The binder covers a mostly helical surface of a Bacillaceae superoxide dismutase, where exposed aromatic and histidine side chains lie beside a short proline-containing loop. It is a 65-residue minibinder that meets this surface with its strands and a helix.

Target sequence: MKHWLREQAFHGSGHYLHTIFWFNMTPDSQKRPSGEILNQIETDFGSWQSFKTLFTETAKSVEGDGWAVLLWSPRSGKLVVQSFEKHQLFQLADTIPLLVLDVWEHAYYLQHQNDRTAYINNWWNVVNWKNVNNRLKQAKTVKWDLY

Starting binder sequence: MIEIKKISDNLYQVFVEYKGKSYLFKLVRKNGLVFAGPIPLDPDASLTDKEALRHFKELSKLVFN

Backbone model:
């Protein structure tokens, strides 16, 4: 039973993150965010560049296979950047993923081999900021009382 | 089994049946580089890293030549 519960978390989170990753990408990417997501990034991280640097360094530092993730916390009313190991480990509770970057080896090896940094830098060119912005708007409709 | 849907010159959705499970790949091309990820469509479906990489390589060649 416990083994199957761990497999359920692994497969469920894997489906969830890959679905978000799929919608987070477009060949018609805006070069940088605009609108509500940019305003929120500037509020919570100081600037677009500070956020981009933090997210990039987070993705580079993922130990083993995992993800870099931009999350909305309804409880704090803030954005948070985290790394996940595998699919299901280390996500901050009560958060909603907005932008996820797959840094499992299968995501970058074909085109970048062992150069995760080049993969991350090139990935910024395909981020669908309209999708991320829409996810933020939906995430902000989640109303939970503070303690 | 493979079923290809072209959305644009640089964006494809590819349905794949593999070992009795279904997957949806999105293939995005920008500046000569291809980004892809599989979505398992069955609850217990998963690909190993090697399987995912093989499908990515094969599908990228198939849709982008």
């Amino acid at each position: 039973m416990k083994h199957w519960l761990r497999e359920q978390a692994f497969h469920g989170s894997g489906h969830y993150l890959h679905t978000i990753f799929w919608f987070n990408m477009t060949p018609d990417s805006q070069k940088r965010p605009s609108g509500e997501i940019l305003n929120q990034i500037e509020t919570d991280f100081g600037s677009w560049q500070s956020f981009k640097t933090l997210f990039t360094e987070t993705a580079k530092s993922v130990e083993g296979d995992g993800w870099a993730v931009l999350l909305w916390s309804p409880r704090s009313g803030k954005l948070v950047v985290q790394s996940f190991e595998k699919h299901q480990l280390f996500q901050l509770a009560d958060t909603i993923p907005l932008l996820v970057l797959d840094v499992w080896e299968h995501a970058y090896y074909l085109q970048h081999q062992n150069d995760r940094t080049a993969y991350i830098n090139n990935w910024w060119n395909v981020v669908n900021w309209k999708n991320v912005n829409n996810r933020l708007k939906q995430a902000k409709t989640v109303k939970w009382d503070l303690y | 089994m493979i079923e290809i849907k072209k959305i644009s010159d640089n964006l494809y959705q590819v349905f794949v049946e593999y070992k009795g499970k279904s997957y949806l790949f999105k293939l995005v091309r920008k500046n000569g580089l291809v980004f892809a990820g599989p979505i398992p469509l069955d609850p217990d479906a998963s690909l190993t890293d090697k399987e995912a990489l093989r499908h990515f390589k094969e599908l990228s060649k198939l849709v982008f030549n």

All structures here come from modelling, and the effects on binding are predicted by assessing those modelled interfaces, not measured. Each variant is built on and compared with the incumbent, the best design up to that point. Replacements are always in the binder.

## L11K and L53M

L11, on strand 2, rests against target P27, while L53, in the helix, lies against target Y109 and L110. Replacing both gives a large predicted loss, and the starting design remains the incumbent. The variant has no reliable placement on the target. A charge beside P27 may be responsible, but the two effects cannot be separated.

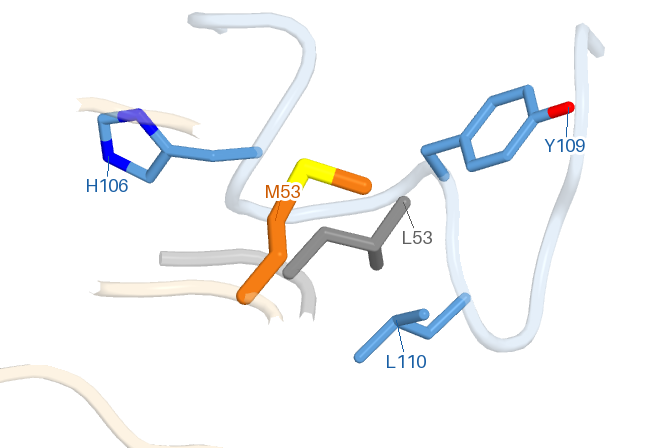
L53M near target H106, Y109 and L110, with the old side chain gray, the new one orange and target residues blue. These views use one predicted model apiece and draw its polar contacts as dashes; the text goes by what most predictions agree on, which may be fewer bonds.

## L33Y

L33, on strand 4, contacts target N122. With tyrosine there, predicted binding is about the same, so leucine stays. The ring keeps N122 and also reaches target H112, which suggests room for a larger side chain but little reward for filling it.

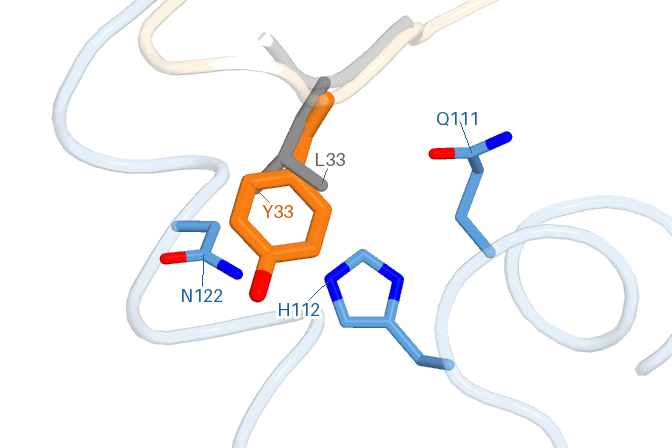
L33Y with target Q111, H112 and N122.

## P43A

P43 sits in a loop and only grazes target H11. Alanine makes no real difference to the prediction and is not kept. It is just as marginal a contact, as might be expected at the edge of an interface. Elsewhere, binder V34 loses its backbone hydrogen bond to target Q111 at no evident cost.

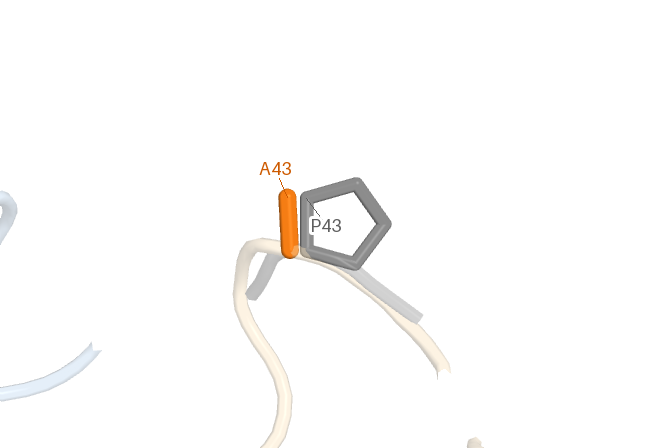
P43A, with no target residue near enough to be drawn.

## L11R

The leucine against target P27 now changes on its own. Arginine is expected to hurt badly and is rejected. No dependable binding mode emerges. Both variants with a long, positive side chain here fare alike, so the proline ring probably needs a compact nonpolar partner.

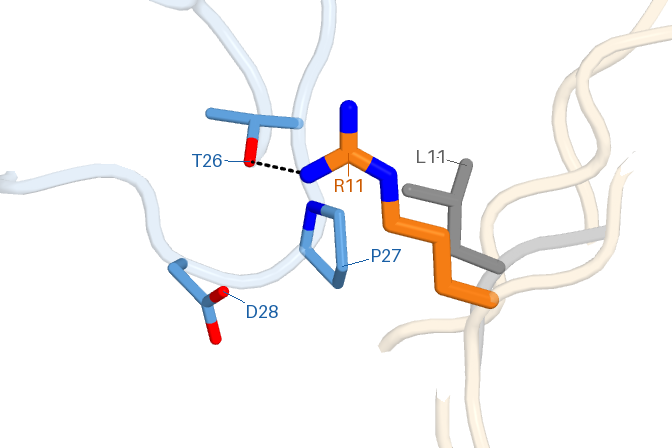
L11R beside target T26, P27 and D28.

## F35T

F35, on strand 4, nestles among target Y119, N122, W123 and V126. The variant is predicted to bind far more weakly, and phenylalanine stays. The model cannot settle on a complex, probably because small, polar threonine leaves this largely hydrophobic pocket unfilled.

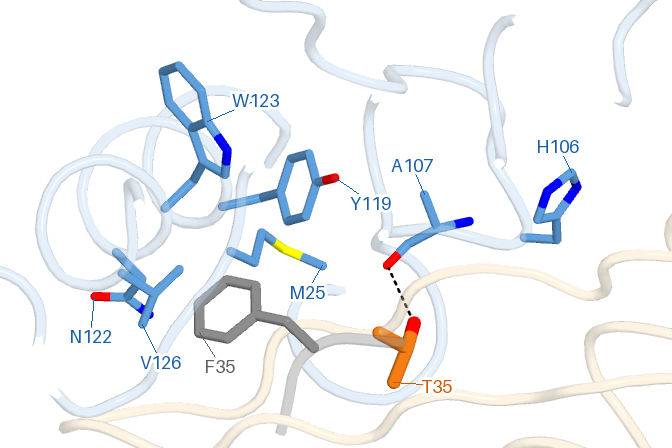
F35T among target residues including Y119, N122, W123 and V126.

## Q13E and F56E

Q13, on strand 2, lies against target W22. F56, in the helix, merely brushes target H106, A107 and L110. Together the replacements bring a predicted gain, and this variant becomes the incumbent.

E13 keeps the W22 contact, while E56 hydrogen-bonds to H106 and packs against L110. Binder F35 also reaches target H112, although binder D49 loses its hydrogen bond to H106 and binder K57 leaves L110. A polar partner for the histidine is a plausible benefit, but neither replacement can be credited alone.

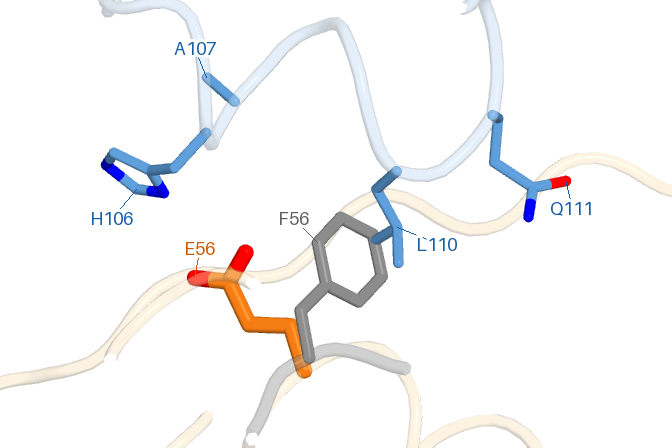
F56E with target H106, A107, L110 and Q111.

## V28F and L33A

V28, on strand 3, fits against target M25, T26, P27 and V126, and L33 contacts target N122. The pair produces a large predicted loss and is dropped. The binder has no well-defined position afterwards. Phenylalanine may crowd a site sized for valine, though shortening L33 could also contribute.

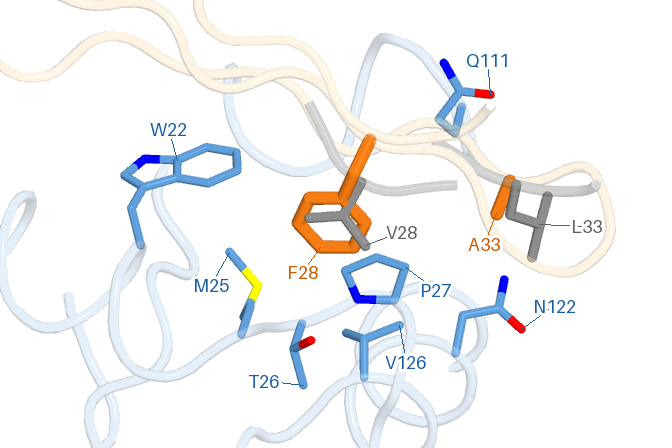
V28F and L33A near target residues including M25, T26, P27, N122 and V126.

## E56I

E56 hydrogen-bonds to target H106 and leans on target L110. Isoleucine is expected to hurt, so glutamate remains. I56 scarcely reaches either residue. Binder D49 and K57 recover their earlier contacts, but the V34 bond to target Q111 and the F35 contact with target H112 disappear. This single replacement suggests that glutamate's reach and polar tip matter here.

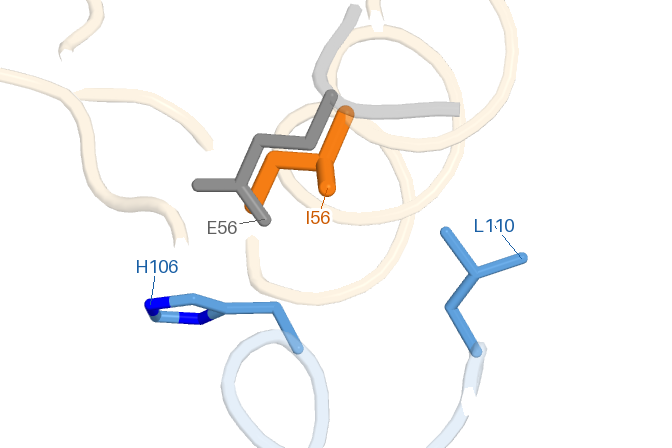
E56I facing target H106 and L110.

## E13A and A52G

E13 rests on target W22, and A52, in the helix, on target H106. Trimming both is predicted to weaken binding, and the incumbent stands. A13 hardly meets W22, G52 makes no lasting contact, and the hydrogen bond to H106 passes from binder E56 back to D49. Lost packing at either site could explain the result, as could glycine's tendency to loosen a helix.

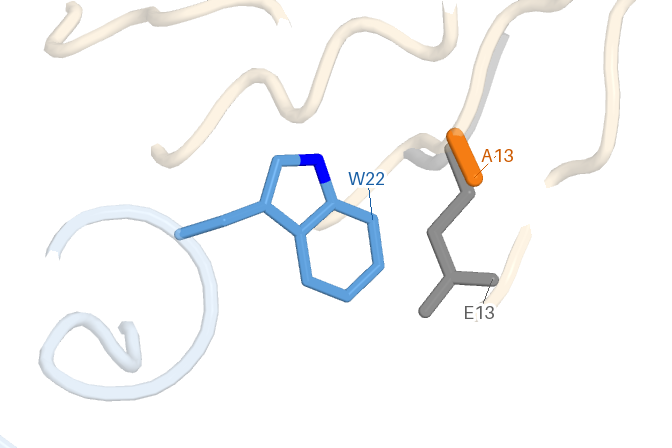
E13A beside target W22.

## D49I

D49, in the helix, contacts target W104 and H106, close to the like charge of target D65. Isoleucine gives a large predicted loss and is discarded. The modelled complex becomes too uncertain to read. Although the replacement removes a possible repulsion, a branched hydrocarbon probably suits these polar surroundings poorly.

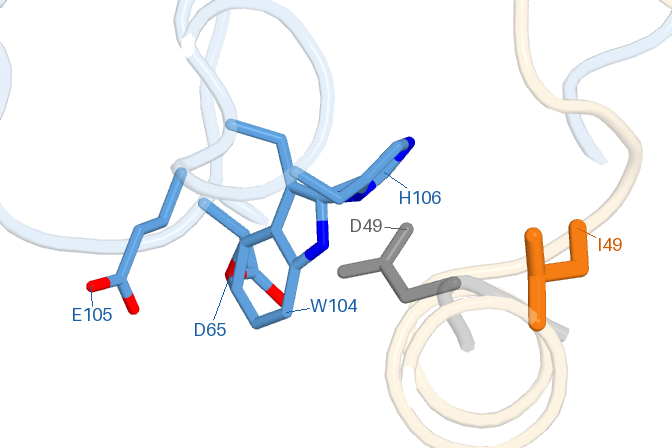
D49I near target D65, W104, E105 and H106.

## I39V and E56D

I39, on strand 4, packs against target T19 and W22, while E56 engages target H106 and L110. With both shortened, the variant is predicted to bind more weakly and is set aside. V39 retains its partners and adds target H18. D56 keeps L110 but misses the H106 hydrogen bond, and the binder's V34 bond to target Q111 also goes. Aspartate may be too short, although valine's share is unknown.

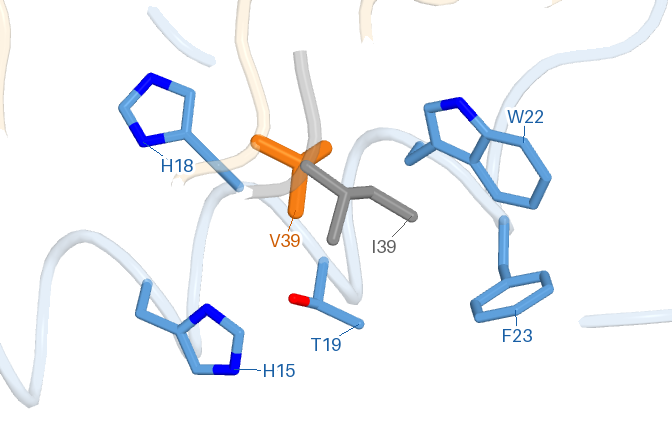
I39V with target H15, H18, T19, W22 and F23.

## E13D and D49Q

E13 contacts target W22, and D49 lies against target W104 and H106. The outcome is a predicted loss, so neither replacement is kept. D13 has no persistent partner, and Q49 retains only H106. Binder L24 also leaves W22, and binder K26 loses its hydrogen bonds to the backbone of target W22 and M25. Binder F35 picks up W22, but the looser grip around that residue may explain the loss.

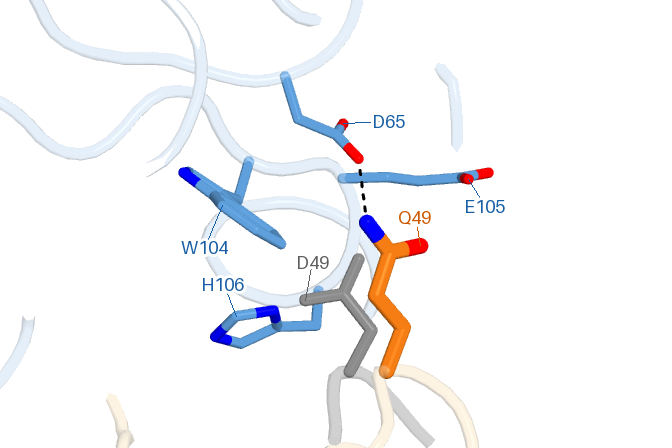
D49Q near target D65, W104, E105 and H106.

## P40G and D49E

P40, on strand 4, touches target H15 and hydrogen-bonds to it through the backbone. D49 contacts target W104 and H106. Predicted binding is essentially unchanged, and the incumbent stays. G40 nearly loses H15, while E49 keeps both partners without the close approach to target D65. Binder K30 and E56 lose hydrogen bonds to target N125 and H106, respectively. Both replacements may be harmless, or their effects may cancel.

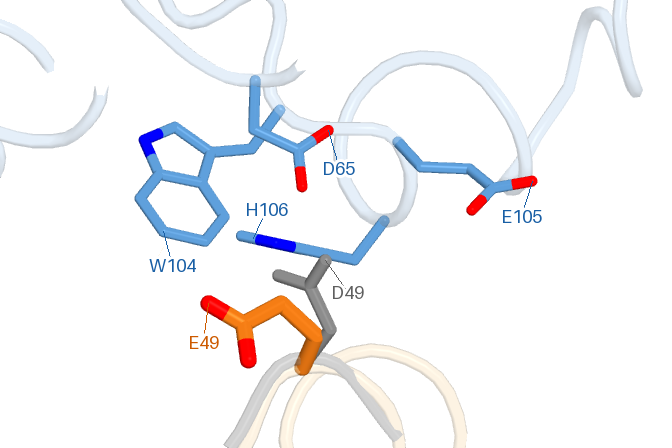
D49E with target D65, W104, E105 and H106.

## P40T

Here the proline against target H15 changes alone. Threonine is expected neither to help nor to hurt, and is not adopted. It preserves the packing and the backbone hydrogen bond, though binder K30 loses its bond to target N125. The proline ring itself appears dispensable.

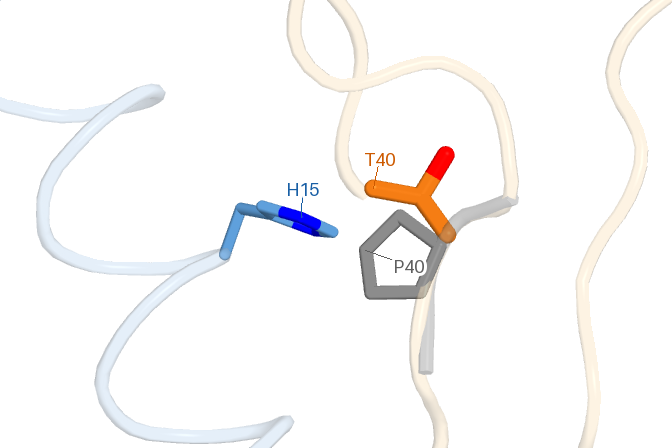
P40T beside target H15.

## D49K and E56K

Both acidic residues contact target H106, with D49 also touching target W104 and E56 touching target L110. Reversing their charges is expected to hurt severely, and the variant is rejected. K49 forms salt bridges with target D65 and E105, and K56 hydrogen-bonds to the H106 backbone. These attractive-looking contacts do not explain the loss. They may fail to make up for the packing lost at W104 and L110, and between binder V28 and target M25.

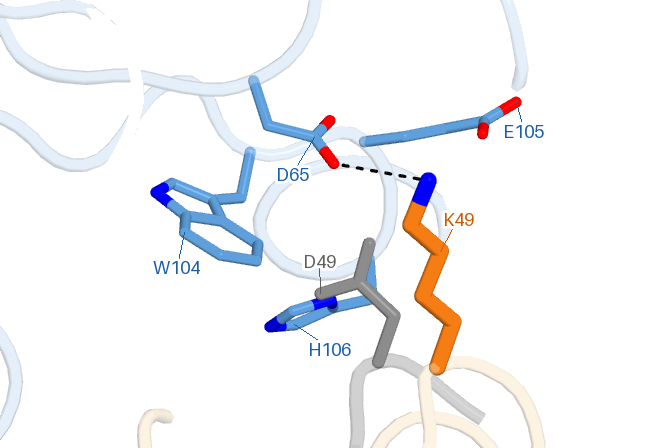
D49K among target D65, W104, E105 and H106.

## K26W

K26, on strand 3, lies along target W22 and hydrogen-bonds to the backbone of target W22 and M25. A large predicted loss follows, so lysine stays. No credible docked arrangement is found. Tryptophan is probably too bulky and cannot reproduce the bonds made by lysine's flexible amino tip.

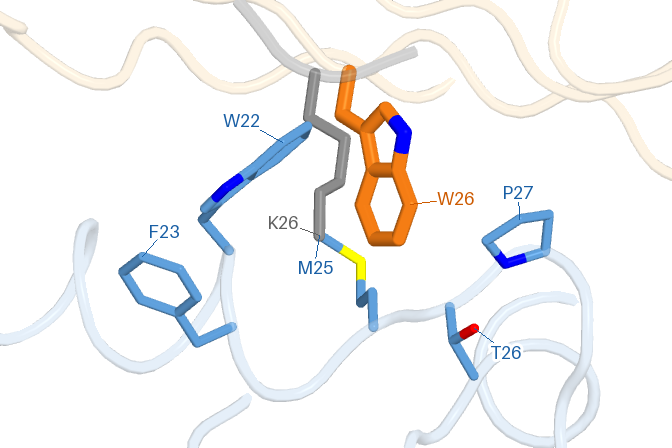
K26W near target W22, F23, M25, T26 and P27.

## P38Y

In the incumbent, P38 on strand 4 makes only glancing contact with target H18. With tyrosine, the binder is predicted to bind far more tightly, and this variant takes over. Y38 packs against H18, and binder D49 gains a hydrogen bond to the backbone of target H106. The aromatic ring likely covers the histidine better, and removing proline may also relax the strand.

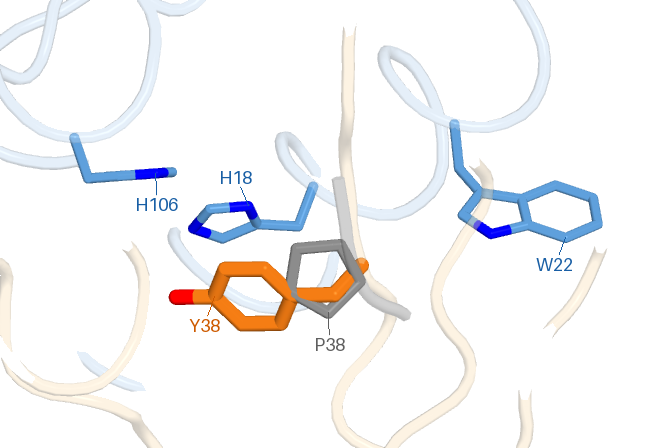
P38Y with target H18, W22 and H106.

## What the target wants

The best design overall carries Q13E, P38Y and F56E. Its modelled interface is well defined, and it shows a large predicted gain over the start.

Final binder sequence: MIEIKKISDNLYEVFVEYKGKSYLFKLVRKNGLVFAGYIPLDPDASLTDKEALRHEKELSKLVFN

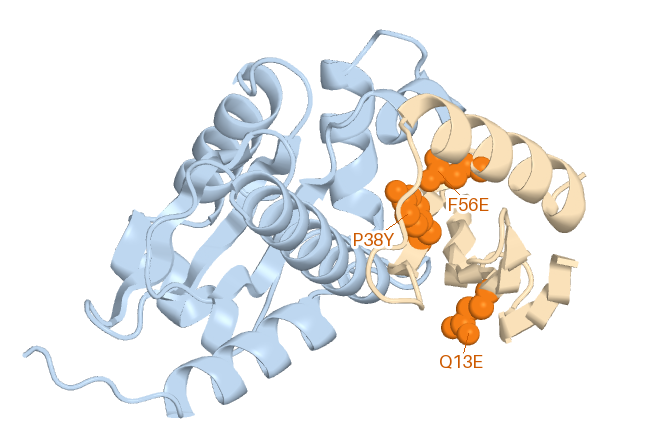
The final complex, with the target pale blue, the binder pale orange and side chains that differ from the start as orange spheres.

The predictions favor aromatic rings at binder position 35, in the pocket by target Y119 and W123, and at 38, against target H18. They favor leucine at 11 against target P27, and lysine at 26 to bond with the backbone of target W22 and M25. Paired replacements give weaker support for keeping valine at 28 and a side chain at 13 long enough to reach W22.

Around target H106, the predictions favor glutamate at binder position 56 and an acidic residue at 49, despite the target's nearby negative charges. Positions 33, 40 and 43 tolerate the replacements tried individually. The changes to avoid are a positive charge at 11, a small polar residue at 35, tryptophan at 26, isoleucine at 49 or 56, and lysines at 49 and 56 together.